The target is a bacterial type II toxin-antitoxin system toxin of the RelE/ParE family.

Target sequence: MTISAKESVRKDLEDLFDKSEDRLRVWSAVVKAIEAGKYEHLKGNLRMFYRVRVGNYRAVFTRITGGVLVTRIADRKDVYKE

Starting nanobody, numbered sequentially rather than by an antibody scheme: QVQLQESGGGLVQPGGSLRLSCAASGTTFGLLAMGWYRQAPGKERELVASIMVGFSPDYAESVEGRFTISRDNVKNTLYLQMNSLKPEDTAMYYCRDFASGSWGQGTQVTVSS

A model of the two together, with the target as the first chain:
Amino acid sequence: MTISAKESVRKDLEDLFDKSEDRLRVWSAVVKAIEAGKYEHLKGNLRMFYRVRVGNYRAVFTRITGGVLVTRIADRKDVYKE
Amino acid sequence: QVQLQESGGGLVQPGGSLRLSCAASGTTFGLLAMGWYRQAPGKERELVASIMVGFSPDYAESVEGRFTISRDNVKNTLYLQMNSLKPEDTAMYYCRDFASGSWGQGTQVTVSS
């Protein structure tokens, strides 16, 4: 399984964390959760997406040929404001 | 928990090449987010190159086009290929695993005629 991310997710991490170390730590936890199958299938208008929980943060991904594409990461309070 | 061991440093002439290795061991699985730092005498340690699963590698402007970061997930080893070396690349080079925050002990690179 290949894990890919939109470049906008790099900006999401920069918006969440001032320090590169924190960005990389949280991103690593997201990748580990996806590889372990620790995610939930979303419903309704978001039925093409899955959600990963890492502490107070949520990452959203969709399935693509041969893997997954992570499309967003946000604080749990902000993930529902779309 | 993650133990990191750098190797491959040495003395090289300007224009030469070196390949640094960082072997990871311990309780952590594969190398998901890692970087290479360097510290020259009298200067702050600086990030030279980093790699994260899912994204393109990232490089400091001073090494762009000359250095290439890569990893071997089977060997749990991070590499830094350094080409077209210059005297200003002389430094102690360190690898870091960002998930654990662990550092290696460093390997010296000296570029001198």
């Amino acid at each position: 399984m290949t894990i890919s991310a939109k470049e906008s997710v790099r900006k999401d991490l920069e918006d969440l964390f001032d320090k590169s170390e924190d960005r990389l730590r949280v991103w690593s936890a997201v990748v580990k959760a996806i590889e372990a199958g620790k995610y939930e299938h979303l419903k309704g208008n978001l039925r093409m997406f899955y959600r990963v929980r890492v502490g107070n943060y949520r990452a959203v991904f969709t399935r693509i040929t041969g893997g997954v594409l992570v499309t967003r990461i946000a604080d749990r309070k902000d993930v529902y404001k779309e | 928990q993650v133990q990191l061991q750098e190797s491959g440093g040495g003395l090289v002439q300007p224009g030469g090449s070196l390949r640094l290795s960082c072997a990871a061991s311990g309780t952590t699985f594969g190398l998901l987010a890692m970087g290479w730092y360097r510290q020259a005498p009298g200067k702050e340690r600086e990030l030279v190159a980093s790699i994260m699963v899912g994204f393109s590698p990232d490089y400091a402007e001073s090494v762009e086009g000359r250095f290439t970061i890569s990893r071997d997930n089977v060997k749990n080893t991070l590499y830094l290929q350094m080409n077209s070396l210059k005297p200003e690349d002389t430094a102690m080079y360190y690898c870091r695993d960002f998930a654990s925050g662990s550092w290696g002990q460093g390997t010296q690179v000296t570029v001198s005629s």

All structures and binding effects described here are computed, and none has been tested in an experiment.

## V53E

The first variant puts glutamate in place of valine in the binder's CDR2, and predicted binding is essentially unchanged. The starting design has no reliable placement on the target, so there are no old contacts to compare. In the variant, E53 only grazes target I3 and W27, neither of which offers its charge a partner. The starting design remains the incumbent.

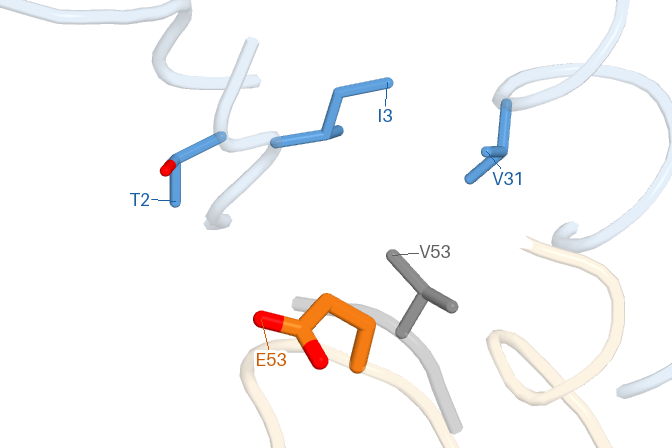
V53E near target T2, I3 and V31, with the old side chain in gray, the new one in orange and target residues in blue. Throughout, dashed lines are the polar contacts of just the one model drawn; only those that persist from model to model count as bonds in the text.

## F98I

Replacing the CDR3 phenylalanine with isoleucine also leaves predicted binding about where it was. I98 rests against target L24 and R25, a plausible setting for a branched hydrocarbon side chain. Those contacts bring no clear advantage over the start, and F98 stays.

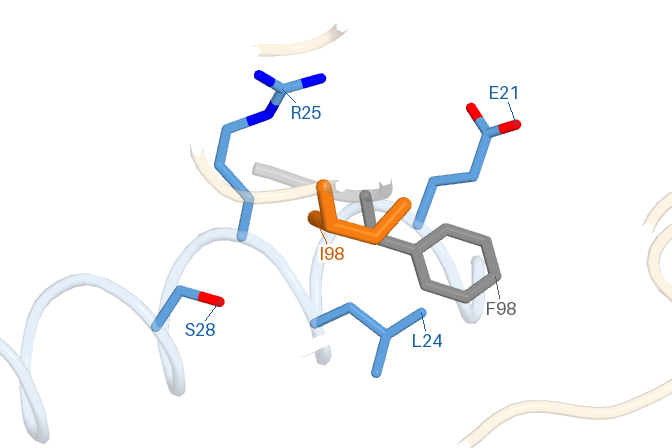
F98I with target E21, L24, R25 and S28.

## F55V

With F55V in CDR2, computed binding goes down. Valine keeps the position hydrophobic but gives up the reach and flat face of the ring. Neither design settles into a trustworthy pose, so no particular lost contact can be blamed. The incumbent keeps F55.

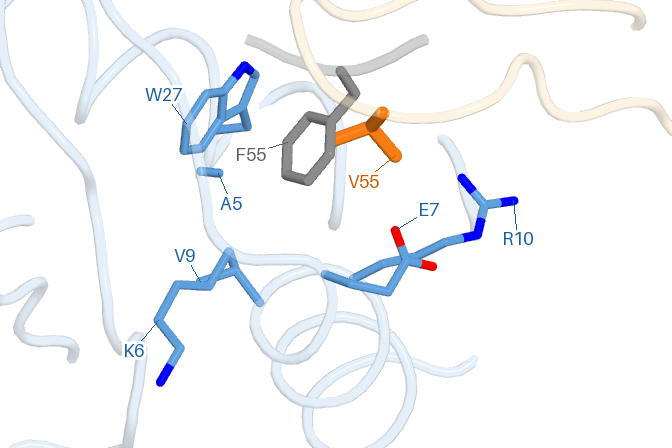
F55V beside target A5, K6, E7, V9, R10 and W27.

## M52F

The M52F variant, also in CDR2, is predicted to bind worse. A flexible, unbranched side chain becomes a rigid ring, which may be harder to accommodate. The placement is uncertain both before and after, so contacts cannot confirm that idea. M52 is retained.

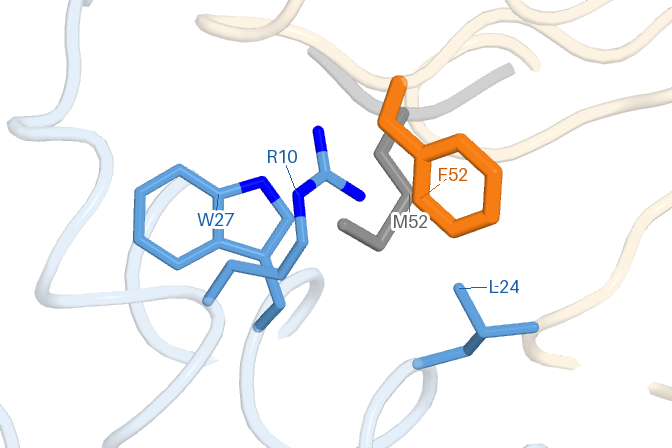
M52F with target R10, L24 and W27.

## F55T

Threonine at binder position 55 makes predicted binding weaker, and again there is no dependable pose to inspect. Threonine is about the size of valine but carries a hydroxyl. Since both fall behind phenylalanine, the loss of the large ring is a likelier cause than polarity alone. The starting design stands.

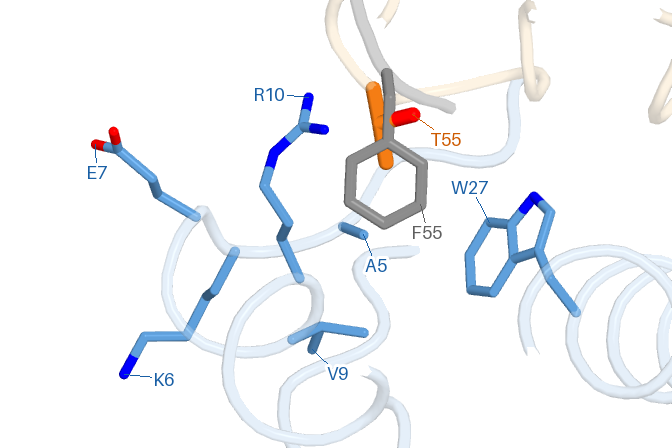
F55T alongside target A5, K6, E7, V9, R10 and W27.

## L32K

In CDR1, leucine gives way to lysine, and predicted binding is improved. The nanobody now takes up a well-defined position, with its K32 lying against target V31 and forming a salt bridge with target E35.

Lysine suits a spot where a hydrophobic residue neighbors an acidic one: its carbon chain can cover the valine while its charged tip meets the glutamate. Leucine has no such tip. L32K becomes the incumbent, and the next variants build on it.

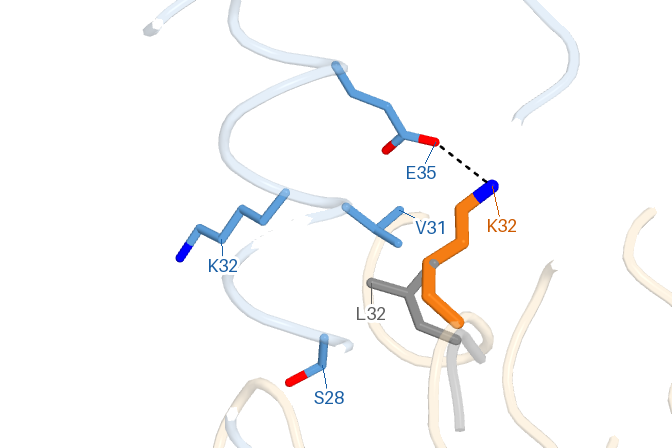
L32K with target S28, V31, K32 and E35.

## F98L

The predicted effect of F98L is negative. In the incumbent, the CDR3 ring sits against target E21 and L24, and with leucine the complex no longer has a reliable pose. A broad ring may span these helix residues better, although isoleucine was tolerated here in the poorly placed starting design. F98 is kept.

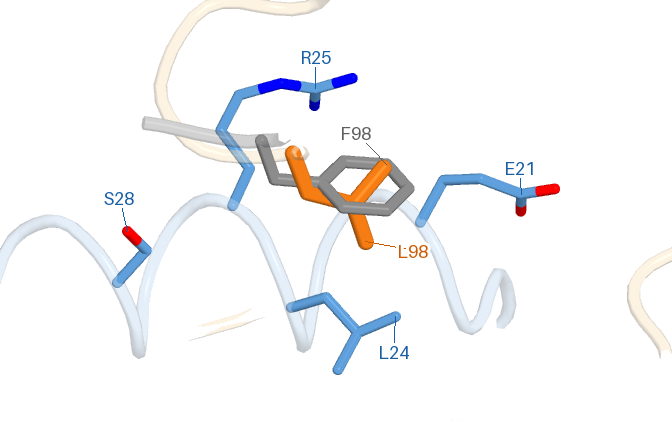
F98L near target E21, L24, R25 and S28.

## M52V

Shortening the CDR2 methionine to valine makes predicted binding much weaker. M52 reaches target L24 and W27, a hydrophobic pair on one face of a helix, whereas the variant cannot be placed with any certainty.

Valine is probably too short to fill that space. Taken with the earlier phenylalanine result, this suggests that the site needs methionine's length and flexibility as well as its hydrophobicity. The substitution is dropped.

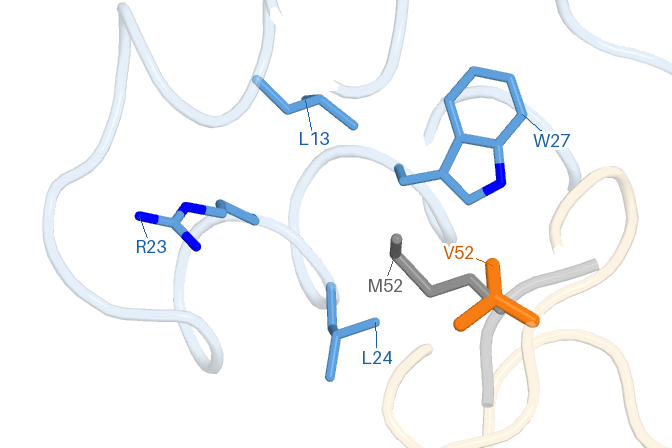
M52V with target L13, R23, L24 and W27.

## F55Y

F55Y adds a single hydroxyl to the binder's ring, and computed binding goes down sharply. F55 nestles among target A5, V9, R10, L13 and W27, a largely nonpolar pocket. With tyrosine, the defined pose is lost.

The hydroxyl may crowd the pocket or be buried without a hydrogen-bond partner. Valine and threonine also did worse here, so the site appears to need a side chain that is both large and nonpolar. F55 stays.

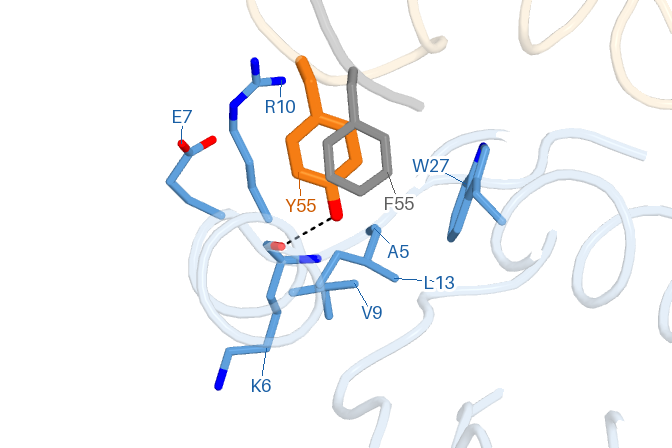
F55Y among target A5, K6, E7, V9, R10, L13 and W27.

## F98Y

The same change in CDR3, F98Y, leaves predicted binding about level. Y98 touches target E21 and L24 just as phenylalanine does. Elsewhere, the backbone of binder A99 gains a hydrogen bond to target S28, while binder F29 loses contact with target E35.

This more polar setting seems to have room for a hydroxyl, unlike the pocket around F55. With no clear gain, the incumbent keeps F98.

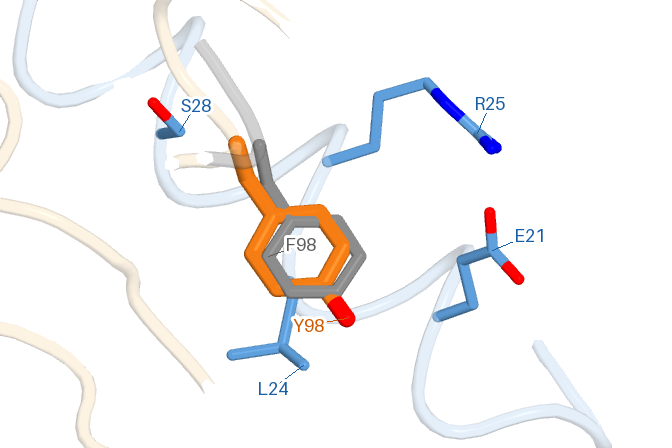
F98Y beside target E21, L24, R25 and S28.

## S50L

The CDR2 variant S50L is predicted to bind far worse. The small serine lies against target L24, and the leucine version has no convincing placement. Pairing leucine with leucine sounds attractive, but binder M52 and F98 already touch L24, and the added bulk may simply not fit. S50 is retained.

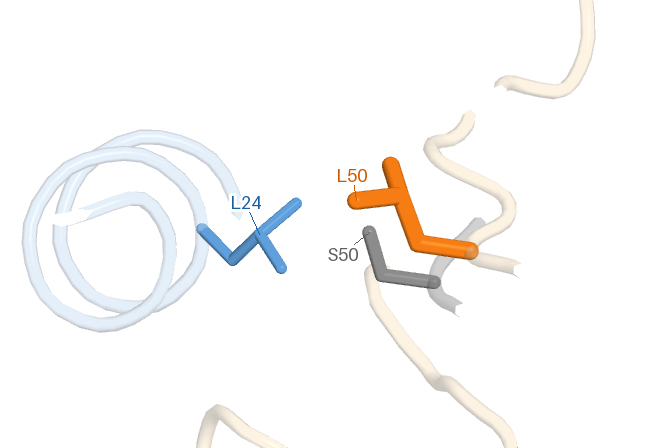
S50L next to target L24.

## G54N

With asparagine replacing the CDR2 glycine, predicted binding is effectively unchanged. G54 only brushes target I3 and A5, whereas N54 makes a hydrogen bond to the backbone of A5 on the target's strand.

Meanwhile, CDR1 loses the contacts of binder F29 with target E35, binder K32 with target V31, and binder A33 with target S28. These losses may cancel the new bond, and the substitution is not adopted.

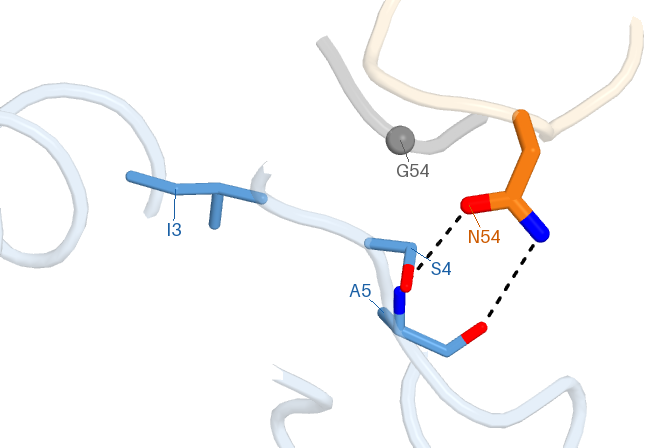
G54N with target I3, S4 and A5.

## G54V

Valine at the same binder position also makes little difference to computed binding. V54 adds contact with target S4 and W27, which glycine lacks. However, binder F29 comes away from target E35, binder K32 from target V31, and binder F55 from target L13.

As with asparagine, a side chain here seems to trade existing contacts for new ones. The incumbent keeps its glycine.

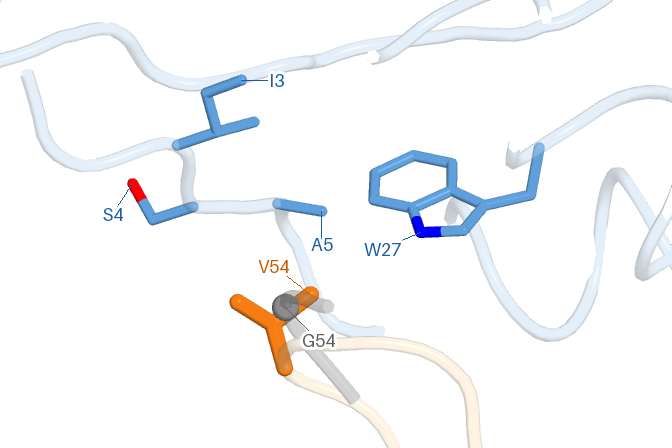
G54V near target I3, S4, A5 and W27.

## S56W

Predicted binding is reduced when tryptophan replaces S56 in CDR2. The serine holds target R10 with hydrogen bonds from both its backbone and its side chain, and the variant's pose is uncertain. Tryptophan removes the hydroxyl and adds a large ring system, either of which could disturb that close polar arrangement. S56 stays.

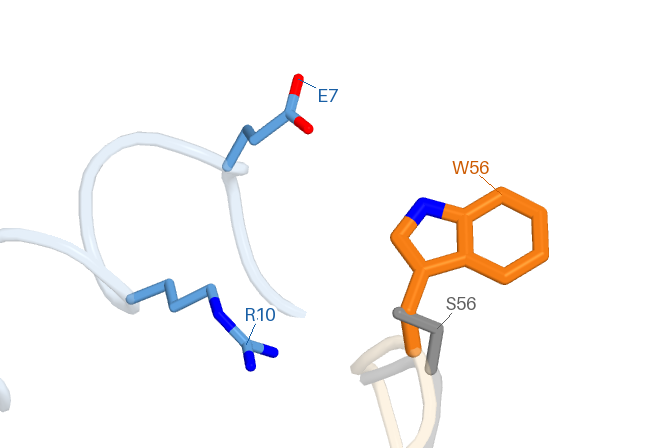
S56W with target E7 and R10.

## V53Y

The V53Y variant is predicted to bind worse. In the incumbent, V53 touches target V31 and makes a backbone hydrogen bond to target W27. Y53 keeps the hydrogen bond but lies against target T2 and I3 instead of V31.

Binder F55 also loses target L13, and binder F29 loses target E35. The larger residue may shift CDR2 enough to unseat F55 a little. The incumbent is still L32K.

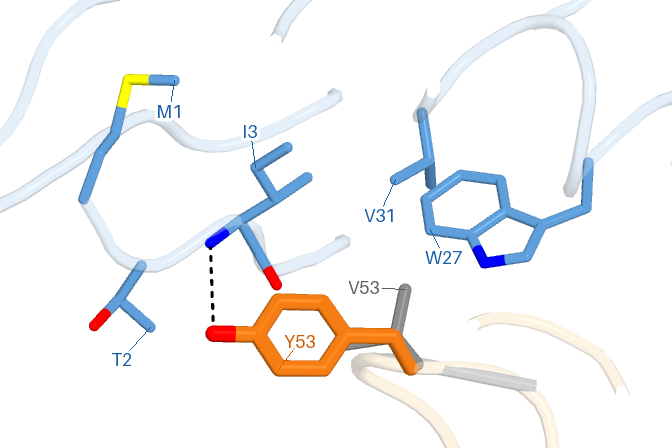
V53Y among target M1, T2, I3, W27 and V31.

## K32F

Exchanging the binder's K32 for phenylalanine makes predicted binding stronger. The salt bridge with target E35 disappears, as does binder F29's contact with that residue. In return, F32 spreads across target S28, V31, K32 and E35, where lysine had reached only V31 and E35.

In this background, broad coverage of the helix appears to outweigh the charge pair. The F32 variant is the new incumbent.

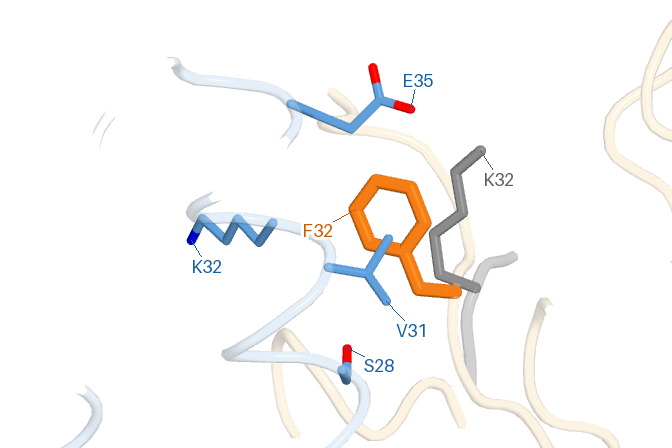
K32F with target S28, V31, K32 and E35.

## F29S and A33V

Two CDR1 substitutions, F29S and A33V, arrive together, and computed binding goes up substantially. F29 had only a glancing contact with target K32, and S29 makes no consistent contact at all. V33 keeps alanine's contacts with target L24 and S28 and extends to W27. Elsewhere, binder V53 gains contact with target V31, while binder F32 lets go of target S28 and K32.

Valine may fill the space against the helix more fully, and serine may relieve the loop of a little-used hydrophobic ring. Neither is tried alone, so the gain belongs to the pair. Both are carried forward.

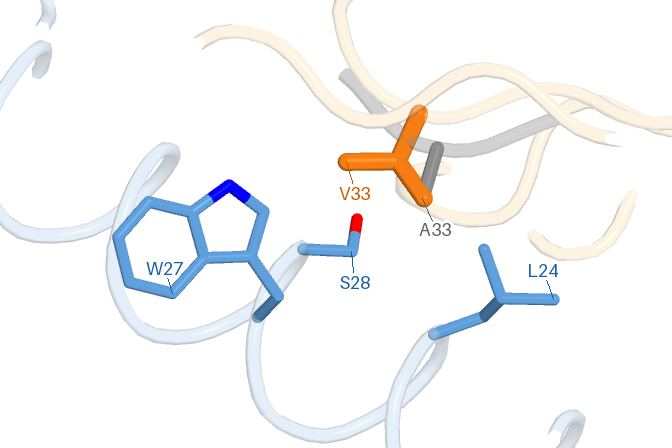
A33V beside target L24, W27 and S28.

## F32K

Returning binder position 32 to lysine, now alongside S29 and V33, has a positive predicted effect. F32 was touching only target V31 and E35. Lysine keeps those contacts and restores the salt bridge with E35, although binder Y37 loses contact with target E21.

The earlier preference is thus reversed. A likely reason is that phenylalanine's advantage lay in its wider footprint, which shrank when its neighbors changed. Once the two residues cover the same patch, lysine offers a charge pair as well. This variant becomes the incumbent.

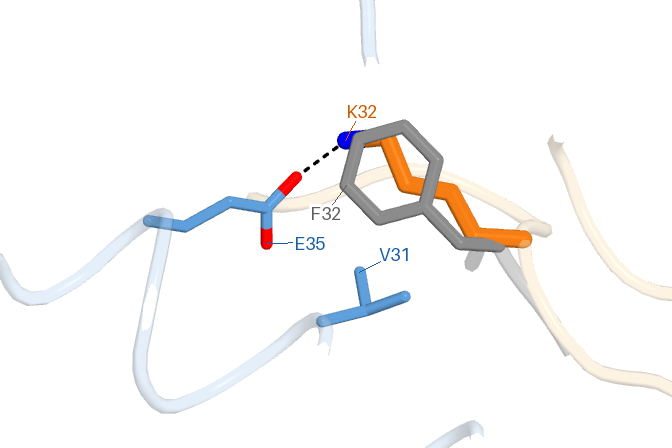
F32K with target V31 and E35.

## The resulting design

The best design overall carries F29S, L32K and A33V, all in CDR1. It is predicted to bind far better than the start, and its modeled interface is well defined.

Final sequence: QVQLQESGGGLVQPGGSLRLSCAASGTTSGLKVMGWYRQAPGKERELVASIMVGFSPDYAESVEGRFTISRDNVKNTLYLQMNSLKPEDTAMYYCRDFASGSWGQGTQVTVSS

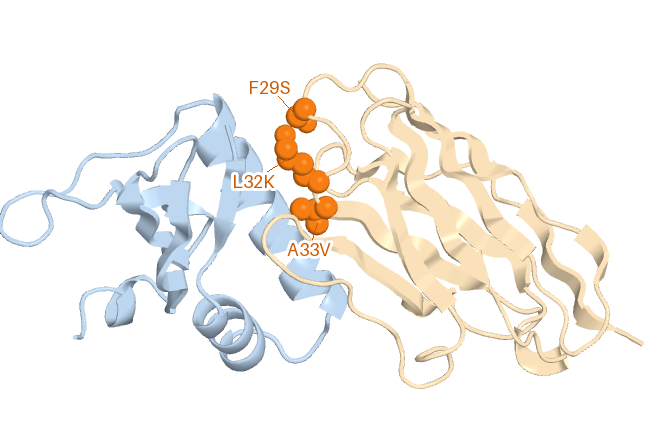
The whole final complex, with the target in pale blue, the binder in pale orange and the side chains that differ from the start as orange spheres.

## What this target wants

The predictions favor a binder that follows the target helix from S20 to E35 and fills the neighboring pocket lined by A5, V9, R10, L13 and W27. CDR2 supplies the most demanding positions. Phenylalanine at 55 fills the pocket, and flexible methionine at 52 covers target L24 and W27. A small serine at 50 fits beside L24, serine at 56 hydrogen-bonds to R10, and a compact valine at 53 meets target I3 and V31 while its backbone bonds to W27.

In CDR1, the favored combination is serine at 29, valine at 33 against target L24 and S28, and lysine at 32 paired with target E35. The choice at 32 depends on its neighbors, so it is worth revisiting whenever they change.

In CDR3, phenylalanine and tyrosine do about equally well at 98, against target E21 and L24, and the backbone at 98 and 99 hydrogen-bonds to the helix. Binder R96 forms a salt bridge with target E21 but sits near the like-charged R25, and framework L47 touches target S20 and L24. Neither R96 nor L47 was varied, so their preferences are unknown.

The predictions argue against bulky residues at binder positions 50, 53 and 56, a short or rigid replacement at 52, a smaller or hydroxyl-bearing residue at 55, and leucine at 98. Position 54 accepts asparagine or valine with no clear benefit, since new contacts there come with losses elsewhere.